# Tuning a nanobody against an archaeal 8-oxo-dGTP diphosphatase

The target is an 8-oxo-dGTP diphosphatase, or possibly one domain of it, from a Candidatus Bathyarchaeota archaeon. The binder is a 113-residue nanobody (VHH), numbered sequentially rather than by an antibody scheme.

Target sequence: MPSTVPIPMITVAGGIIQKDDKILIAQRHRDDTHGLKWEFPGGTLKPDECGEDGVVREIMEELGIVVDVVCYYGSYTEPPLRILYYLLRYVSGEIRLTEHEQANWITKDELLDYDLLSGDLIIAQNLLSHPKNPLSR

Starting nanobody: QVQLQESGGGLVQAGGSLRLSCAASGNTKGLSVMGWYRQAPGKEREFVAAITTKGITNYADSVKGRFTISRDNAKNTVYLQMNSLKPEDTAVYYCASISKRYWGQGTQVTVSS

This is the structural model for those sequences.
Amino acid sequence: MPSTVPIPMITVAGGIIQKDDKILIAQRHRDDTHGLKWEFPGGTLKPDECGEDGVVREIMEELGIVVDVVCYYGSYTEPPLRILYYLLRYVSGEIRLTEHEQANWITKDELLDYDLLSGDLIIAQNLLSHPKNPLSR
Amino acid sequence: QVQLQESGGGLVQAGGSLRLSCAASGNTKGLSVMGWYRQAPGKEREFVAAITTKGITNYADSVKGRFTISRDNAKNTVYLQMNSLKPEDTAVYYCASISKRYWGQGTQVTVSS
Repeated sequence: MPSTVPIPMITVAGGIIQKDDKILIAQRHRDDTHGLKWEFPGGTLKPDECGEDGVVREIMEELGIVVDVVCYYGSYTEPPLRILYYLLRYVSGEIRLTEHEQANWITKDELLDYDLLSGDLIIAQNLLSHPKNPLSR
Repeated sequence: QVQLQESGGGLVQAGGSLRLSCAASGNTKGLSVMGWYRQAPGKEREFVAAITTKGITNYADSVKGRFTISRDNAKNTVYLQMNSLKPEDTAVYYCASISKRYWGQGTQVTVSS
């Protein structure tokens, strides 16, 4: 029986971070929801925070690095979650893990070797199948 | 809309110090990560330093150990303390949101030898 009260959506922003020919992927902490699965790093947007500002903030807070927003890439919706994905470029810093078990710089071709979250898997498959990938620019 | 206003630039001898300020006004809720960039004549604008509302910082390698970014969240103001200045630090310094949606107009820093 569906509820007569709408379920509020939670908006998350995820970052497809490029450094040279590599993409950053991070493993969730074992105690987190979906622990030990791999993801494009990011987090929940604050109220009234746009996706671009939120993804940059989350990456600096969680990984200690500075990134630039290149563009919006796409989204994945699995209620109550809506995940906005952004193409990002690495600018500065060494990775400092505060929330993740580990993080790896990998080639695009290695993406499907990782046990990705459902939304991130769909995005990874899309990145591999597009003939004009914005990351190559 | 957000307005960013830099101040504190000027002429200083090599080895000296300057403190830049960036005051933010308007709808500042989206300003969780703020930074400083600089542009020397004939060069592209480059990243200098960034800071989150929680005080997490990041510095370009060229300024580590000499520059310190800080912020006062109650005043919506970000600071850049620049010590041990070199002629190579001569540039227009810009305050910006790190997503680059908002930029100040810049303040000139000139370091004489």

The site centers on a target helix carrying Glu52, Asp53, Val56, Arg57, Met60 and Glu61. Around it lie loop residues such as Lys46, Asp48, Cys50 and Gly64, and strands carrying Val66, Asp68, Val91 and Ser92.

Every structure and binding outcome here is a computational prediction, not a measurement. Each mutant is built on the current lead, meaning the best design so far, and compared with it.

## 1. S99Y

When S99Y is introduced into the starting design, predicted binding is greatly weakened. Binder Ser99, in CDR3, rests against target Asp53 and hydrogen bonds to it. With tyrosine there, the model cannot place the nanobody reliably. My guess is that the ring is too large for a spot so close to the helix.

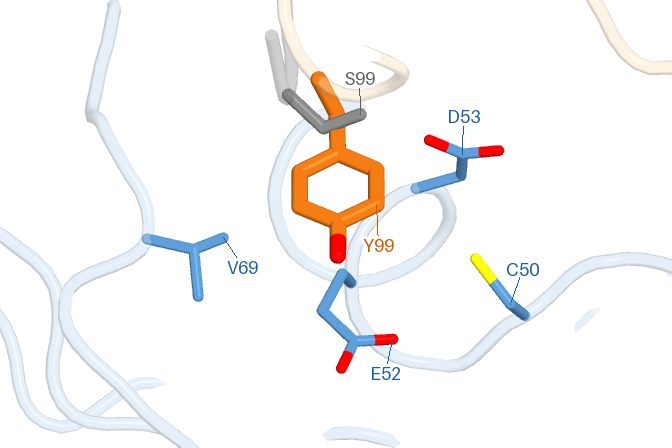
S99Y is shown with target Cys50, Glu52, Asp53 and Val69, with the old side chain gray, the new one orange and target residues blue. Only one of the repeated predictions is pictured each time, with dashes for its possible hydrogen bonds; the discussion ignores those that don't recur across predictions.

## 2. T52V and I56K

The way I see it, T52V with I56K is a large loss for predicted binding. Both are in CDR2. Binder Val52 keeps the threonine's contact with target Met60, but where Ile56 lies against target Met60 and Glu61, lysine only grazes them. Losing that hydrophobic cover is the likelier problem, although the changes are not tested separately.

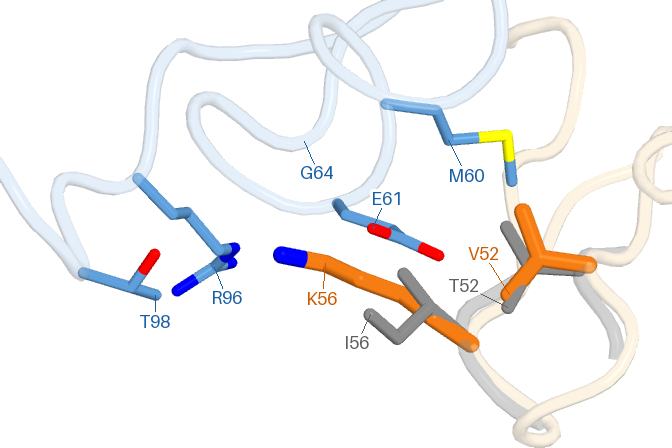
I56K and T52V are shown with target Met60, Glu61, Gly64, Arg96 and Thr98.

## 3. T52V and S99N

The T52V, S99N mutant is expected to lose affinity for the target. Binder Val52 again sits against target Met60. Asn99 keeps the hydrogen bond to target Asp53 but loses the serine's close packing. The longer amide may fit poorly, though T52V could share the blame. The starting design remains the lead.

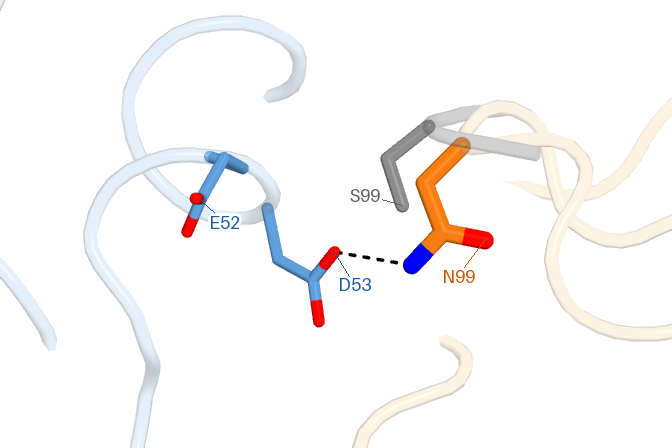
S99N is shown with target Glu52 and Asp53.

## 4. K29S and G30S

Computed against the current lead, K29S with G30S comes out positive for binding. In CDR1, binder Lys29 gives up a salt bridge to target Asp48, and Gly30 its faint contact with target Asp53. Neither serine touches the target consistently, while binder Asn58 picks up packing on target Met60.

These contacts don't really explain the gain, but the salt bridge appears dispensable, as exposed ones often are. Both changes carry forward.

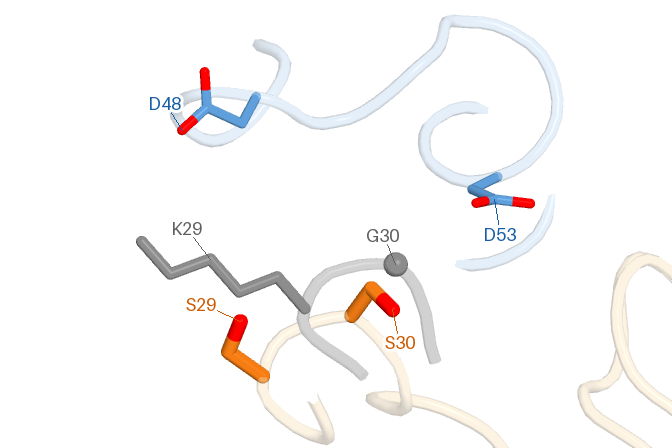
K29S and G30S are shown with target Asp48 and Asp53.

## 5. R101Q

Here R101Q is examined, and modelled binding is diminished by it. In the current lead, binder Arg101 in CDR3 forms a salt bridge with target Asp53. Glutamine, shorter and neutral, finds no lasting partner. This acidic part of the target seems to favor a positive charge, so the arginine stays.

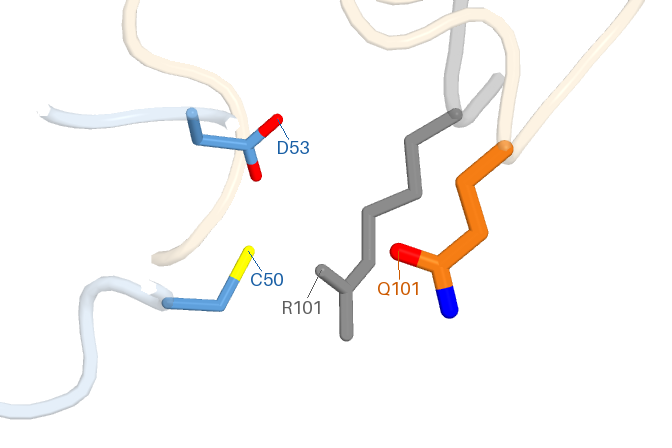
R101Q is shown with target Cys50 and Asp53.

## 6. S99G

Against the target, the S99G mutant is predicted to perform better than the current lead. Binder position 99 loses its hydrogen bond and packing with target Asp53, and the glycine only brushes target Glu52, Asp53, Val56 and Val69.

The rest of the interface shifts. Binder Val33 gains packing on target Val56, framework Tyr37 hydrogen bonds to target Asp68, and binder Lys54 packs against target Glu61. Backbone hydrogen bonds from binder Thr57 to target Arg96 and from binder Tyr59 to target Ser92 disappear, as does the Asn58 contact with target Met60.

I infer that glycine, being small and flexible, lets CDR3 settle better against the helix. S99G joins the lead.

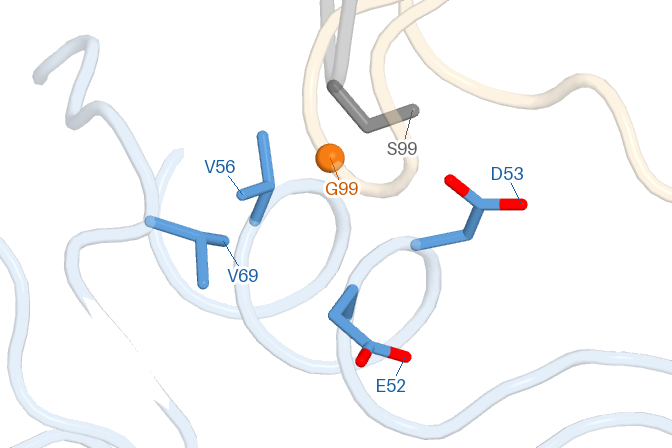
S99G is shown with target Glu52, Asp53, Val56 and Val69.

## 7. V33A and N58Q

When V33A and N58Q go into the current lead, predicted binding is sharply weakened. Binder Val33, in CDR1, covers target Val56 and Arg57. Binder Asn58, in CDR2, hydrogen bonds to the target's Gly64 backbone and Ser92, and lies against Val66.

The mutant has no trustworthy pose. Alanine could leave a gap, and glutamine could overshoot the asparagine's partners, but I can't separate the two.

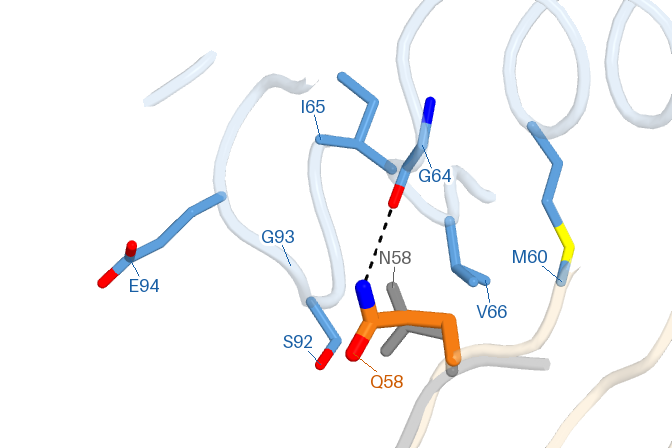
N58Q is shown with target Met60, Gly64, Ile65, Val66, Ser92, Gly93 and Glu94.

## 8. L31I and S32D

As I read the prediction, L31I with S32D is a gain for binding. In CDR1, binder Leu31 has no consistent contact, and isoleucine only just reaches target Asp53. Asp32 keeps the serine's packing on target Arg57 and adds a salt bridge to target Lys46, at the price of sitting near the like-charged target Glu61. Binder Ser30 also gains a hydrogen bond to target Asp53.

An acid beside this basic patch is a plausible explanation, although neither change is isolated. Both are kept.

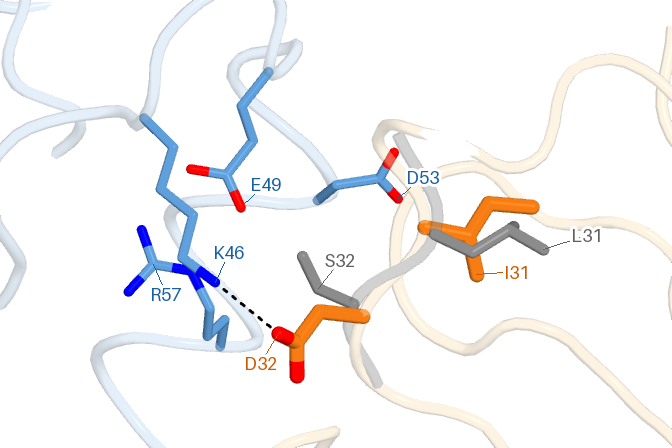
S32D and L31I are shown with target Lys46, Glu49, Asp53 and Arg57.

## 9. G99A and R101I

The G99A, R101I mutant is predicted to lose a great deal of affinity. Binder Ala99 presses on target Glu52 and Asp53, which glycine only skims. Arg101, by now paired with target Asp68, becomes an isoleucine with just glancing contacts.

Binder Lys100 takes over the Asp68 salt bridge but loses its packing on target Cys50 and its backbone hydrogen bond to target Asp53. Binder Ser30 also lets go of Asp53. Crowding at 99 and lost charge at 101 may both contribute, and the lead stands.

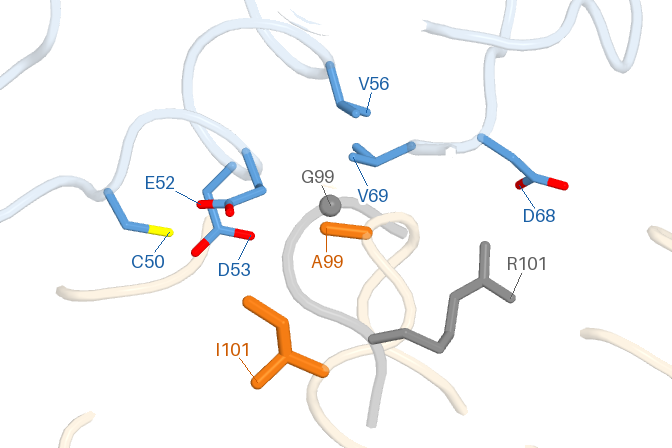
G99A and R101I are shown with target Cys50, Glu52, Asp53, Val56, Asp68 and Val69.

## 10. I31Y and T57S

Computed against the current lead, I31Y with T57S is negative for binding. Binder Tyr31 trades the isoleucine's slight contact with target Asp53 for packing on target Lys46, Pro47 and Glu49. In CDR2, Ser57 grazes target Met60 just as threonine does. Binder Asp32 even escapes the nearby charge of target Glu61. All that looks harmless or helpful, so the contacts don't account for the drop.

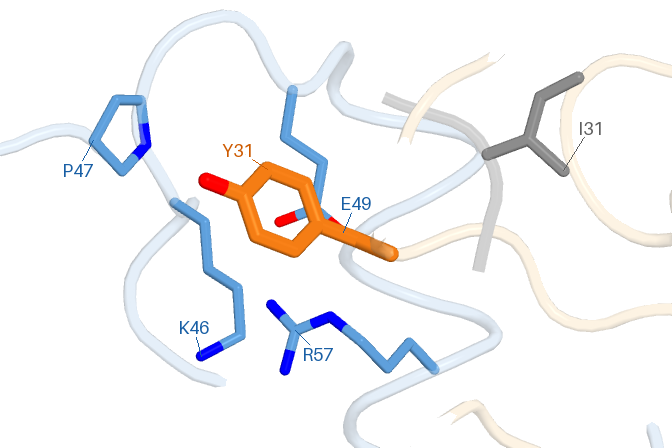
I31Y is shown with target Lys46, Pro47, Glu49 and Arg57, with the old binder laid onto the new pose.

## 11. R101W

Next is R101W, which reduces modelled binding. Binder Trp101 lies against target Asp68 but cannot replace the arginine's salt bridge. Binder Ser30 gains a hydrogen bond to the target's Cys50 backbone, and binder Val33 reaches target Met60, yet these don't compensate. Taken with R101Q, this suggests that position 101 needs charge rather than bulk or polarity alone.

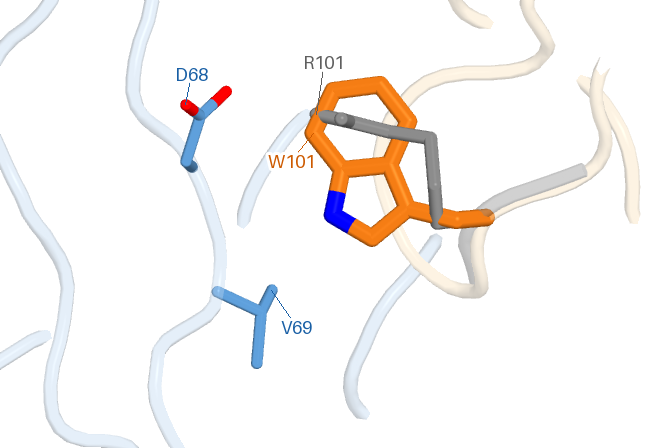
R101W is shown with target Asp68 and Val69.

## 12. T53S and N58G

The T53S, N58G mutant performs far worse than the current lead in the prediction. Binder position 53, in CDR2, hardly touches target Lys46 as either threonine or serine. Gly58 loses the asparagine's hydrogen bonds to target Gly64 and Ser92, along with its packing on Val66 and Ser92.

Binder Val33 gains contact with target Met60, but Ile56 comes off it, and the Ser30 hydrogen bond goes too. I suspect the missing amide most, though T53S is not ruled out.

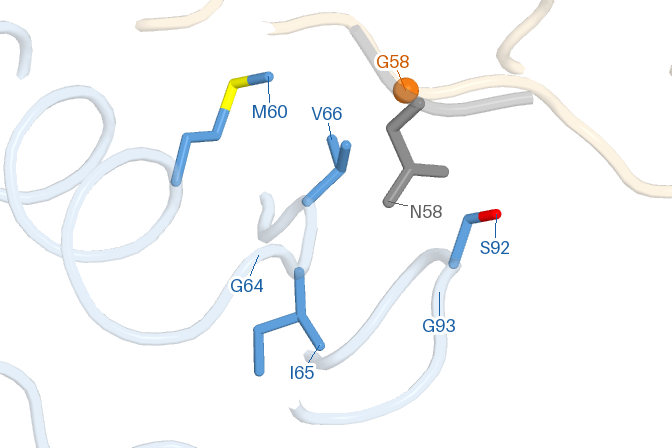
N58G is shown with target Met60, Gly64, Ile65, Val66, Ser92 and Gly93.

## 13. G99K

When G99K is introduced, predicted binding falls steeply. A binder lysine beside target Glu52 and Asp53 looks attractive on charge alone, but the glycine's light contacts give way to a complex that cannot be modelled with confidence. As with tyrosine, the likely trouble is lack of room.

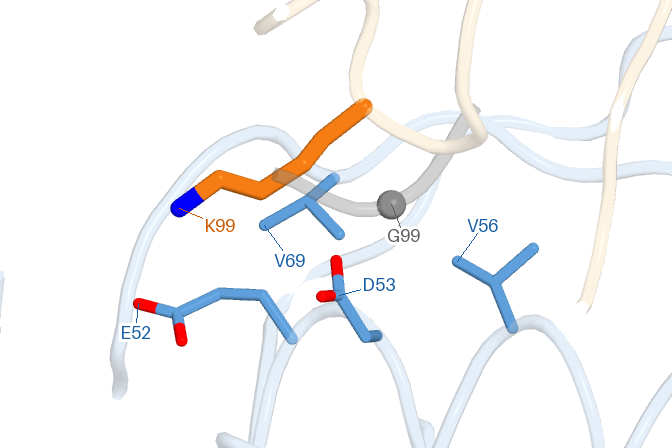
G99K is shown with target Glu52, Asp53, Val56 and Val69.

## 14. V33Y and N58T

To my eye, V33Y with N58T is a heavy loss for computed binding. Binder Tyr33 keeps target Val56 but leaves Arg57 for Met60 and Val66. Binder Thr58 retains the hydrogen bond to the target's Gly64 backbone and packs on Met60, Val66 and Ser92, but no longer hydrogen bonds to Ser92.

Binder Thr57 and Ile98 gain contacts, while Ser30 and Tyr37 lose their hydrogen bonds and Ala50 comes off target Met60. The ring may be displacing its neighbors, or the bonds to Ser92 may be the greater loss.

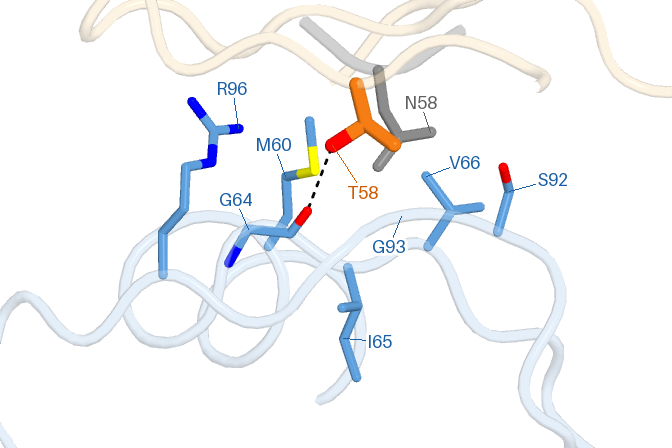
N58T is shown with target Met60, Gly64, Ile65, Val66, Ser92, Gly93 and Arg96.

## 15. T53D

The T53D mutant is expected to lose affinity by a wide margin. Where binder Thr53 only grazes target Lys46, the aspartate forms a salt bridge with it, but also sits near target Glu61. Binder Lys54 loses its packing on Glu61, binder Asp32 is no longer close to that glutamate, and binder Ser30 loses its bond to target Asp53.

Asp32 tolerates the same pair of neighbors in the lead, so repulsion from Glu61 is probably only part of the story. A second acid may overload the patch and unsettle both loops.

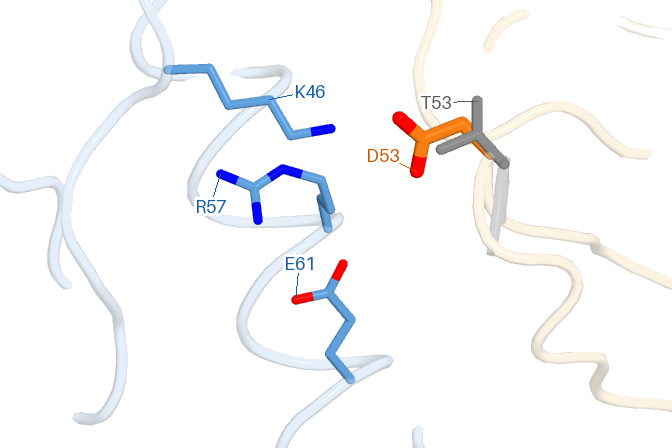
T53D is shown with target Lys46, Arg57 and Glu61.

## 16. I56Q and N58Y

Computed against the current lead, I56Q with N58Y is strongly negative for binding. Binder Ile56 covers target Met60 and Glu61, while Asn58 bonds to target Gly64 and Ser92. With both replaced, no reliable pose emerges. A polar group over the methionine or a bulky ring in the amide's place could each be responsible.

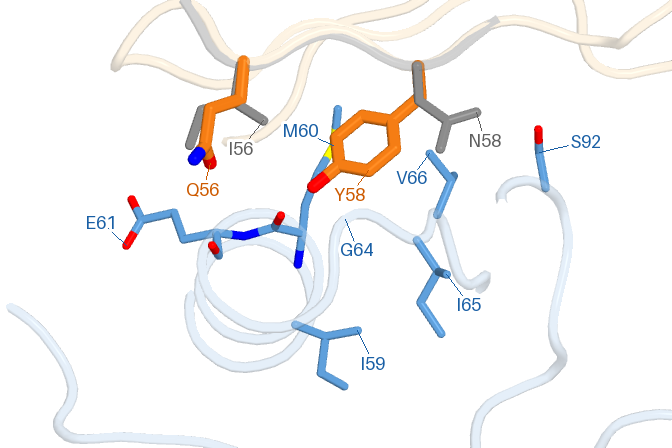
N58Y and I56Q are shown with target Ile59, Met60, Glu61, Gly64, Ile65, Val66 and Ser92, with the mutant laid onto the earlier design's pose.

## What this target wants

The best design is mutant 8, carrying K29S, G30S, L31I, S32D and S99G. It is predicted to bind far better than the starting nanobody, with a confidently modelled interface.

Final nanobody: QVQLQESGGGLVQAGGSLRLSCAASGNTSSIDVMGWYRQAPGKEREFVAAITTKGITNYADSVKGRFTISRDNAKNTVYLQMNSLKPEDTAVYYCASIGKRYWGQGTQVTVSS

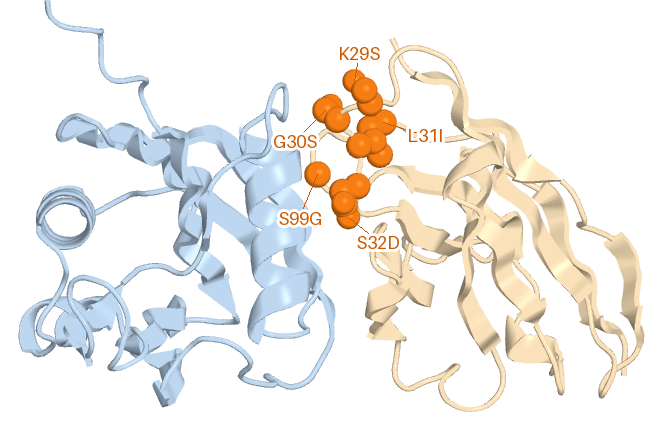
The final complex is shown with the target pale blue, the binder pale orange and side chains that differ from the start as orange spheres.

The predictions favor a compact, largely hydrophobic center. Binder Ala50, Thr52 and Ile56 cover target Met60, Val33 and Ile98 meet target Val56, and framework Phe47 rests on target Val66, Val91 and Ser92. Binder Asn58 supplies an amide for target Gly64 and Ser92. Every mutant altering 33, 56 or 58 fares much worse, though always with a second change present.

Around that center, they favor well-placed charges: binder Asp32 opposite target Lys46, Lys54 opposite Glu61, and Arg101 opposite Asp68. Binder Ser30 and the Lys100 backbone hydrogen bond to target Asp53, and Tyr37 to target Asp68. At binder position 99, glycine does best of the residues tried.

The predictions argue against bulk at binder position 99, a neutral residue at 101, an extra acid at 53 and, less certainly, polar replacements for Ile56. An added salt bridge or a larger contact area seems worthwhile only when the neighboring loops keep their fit.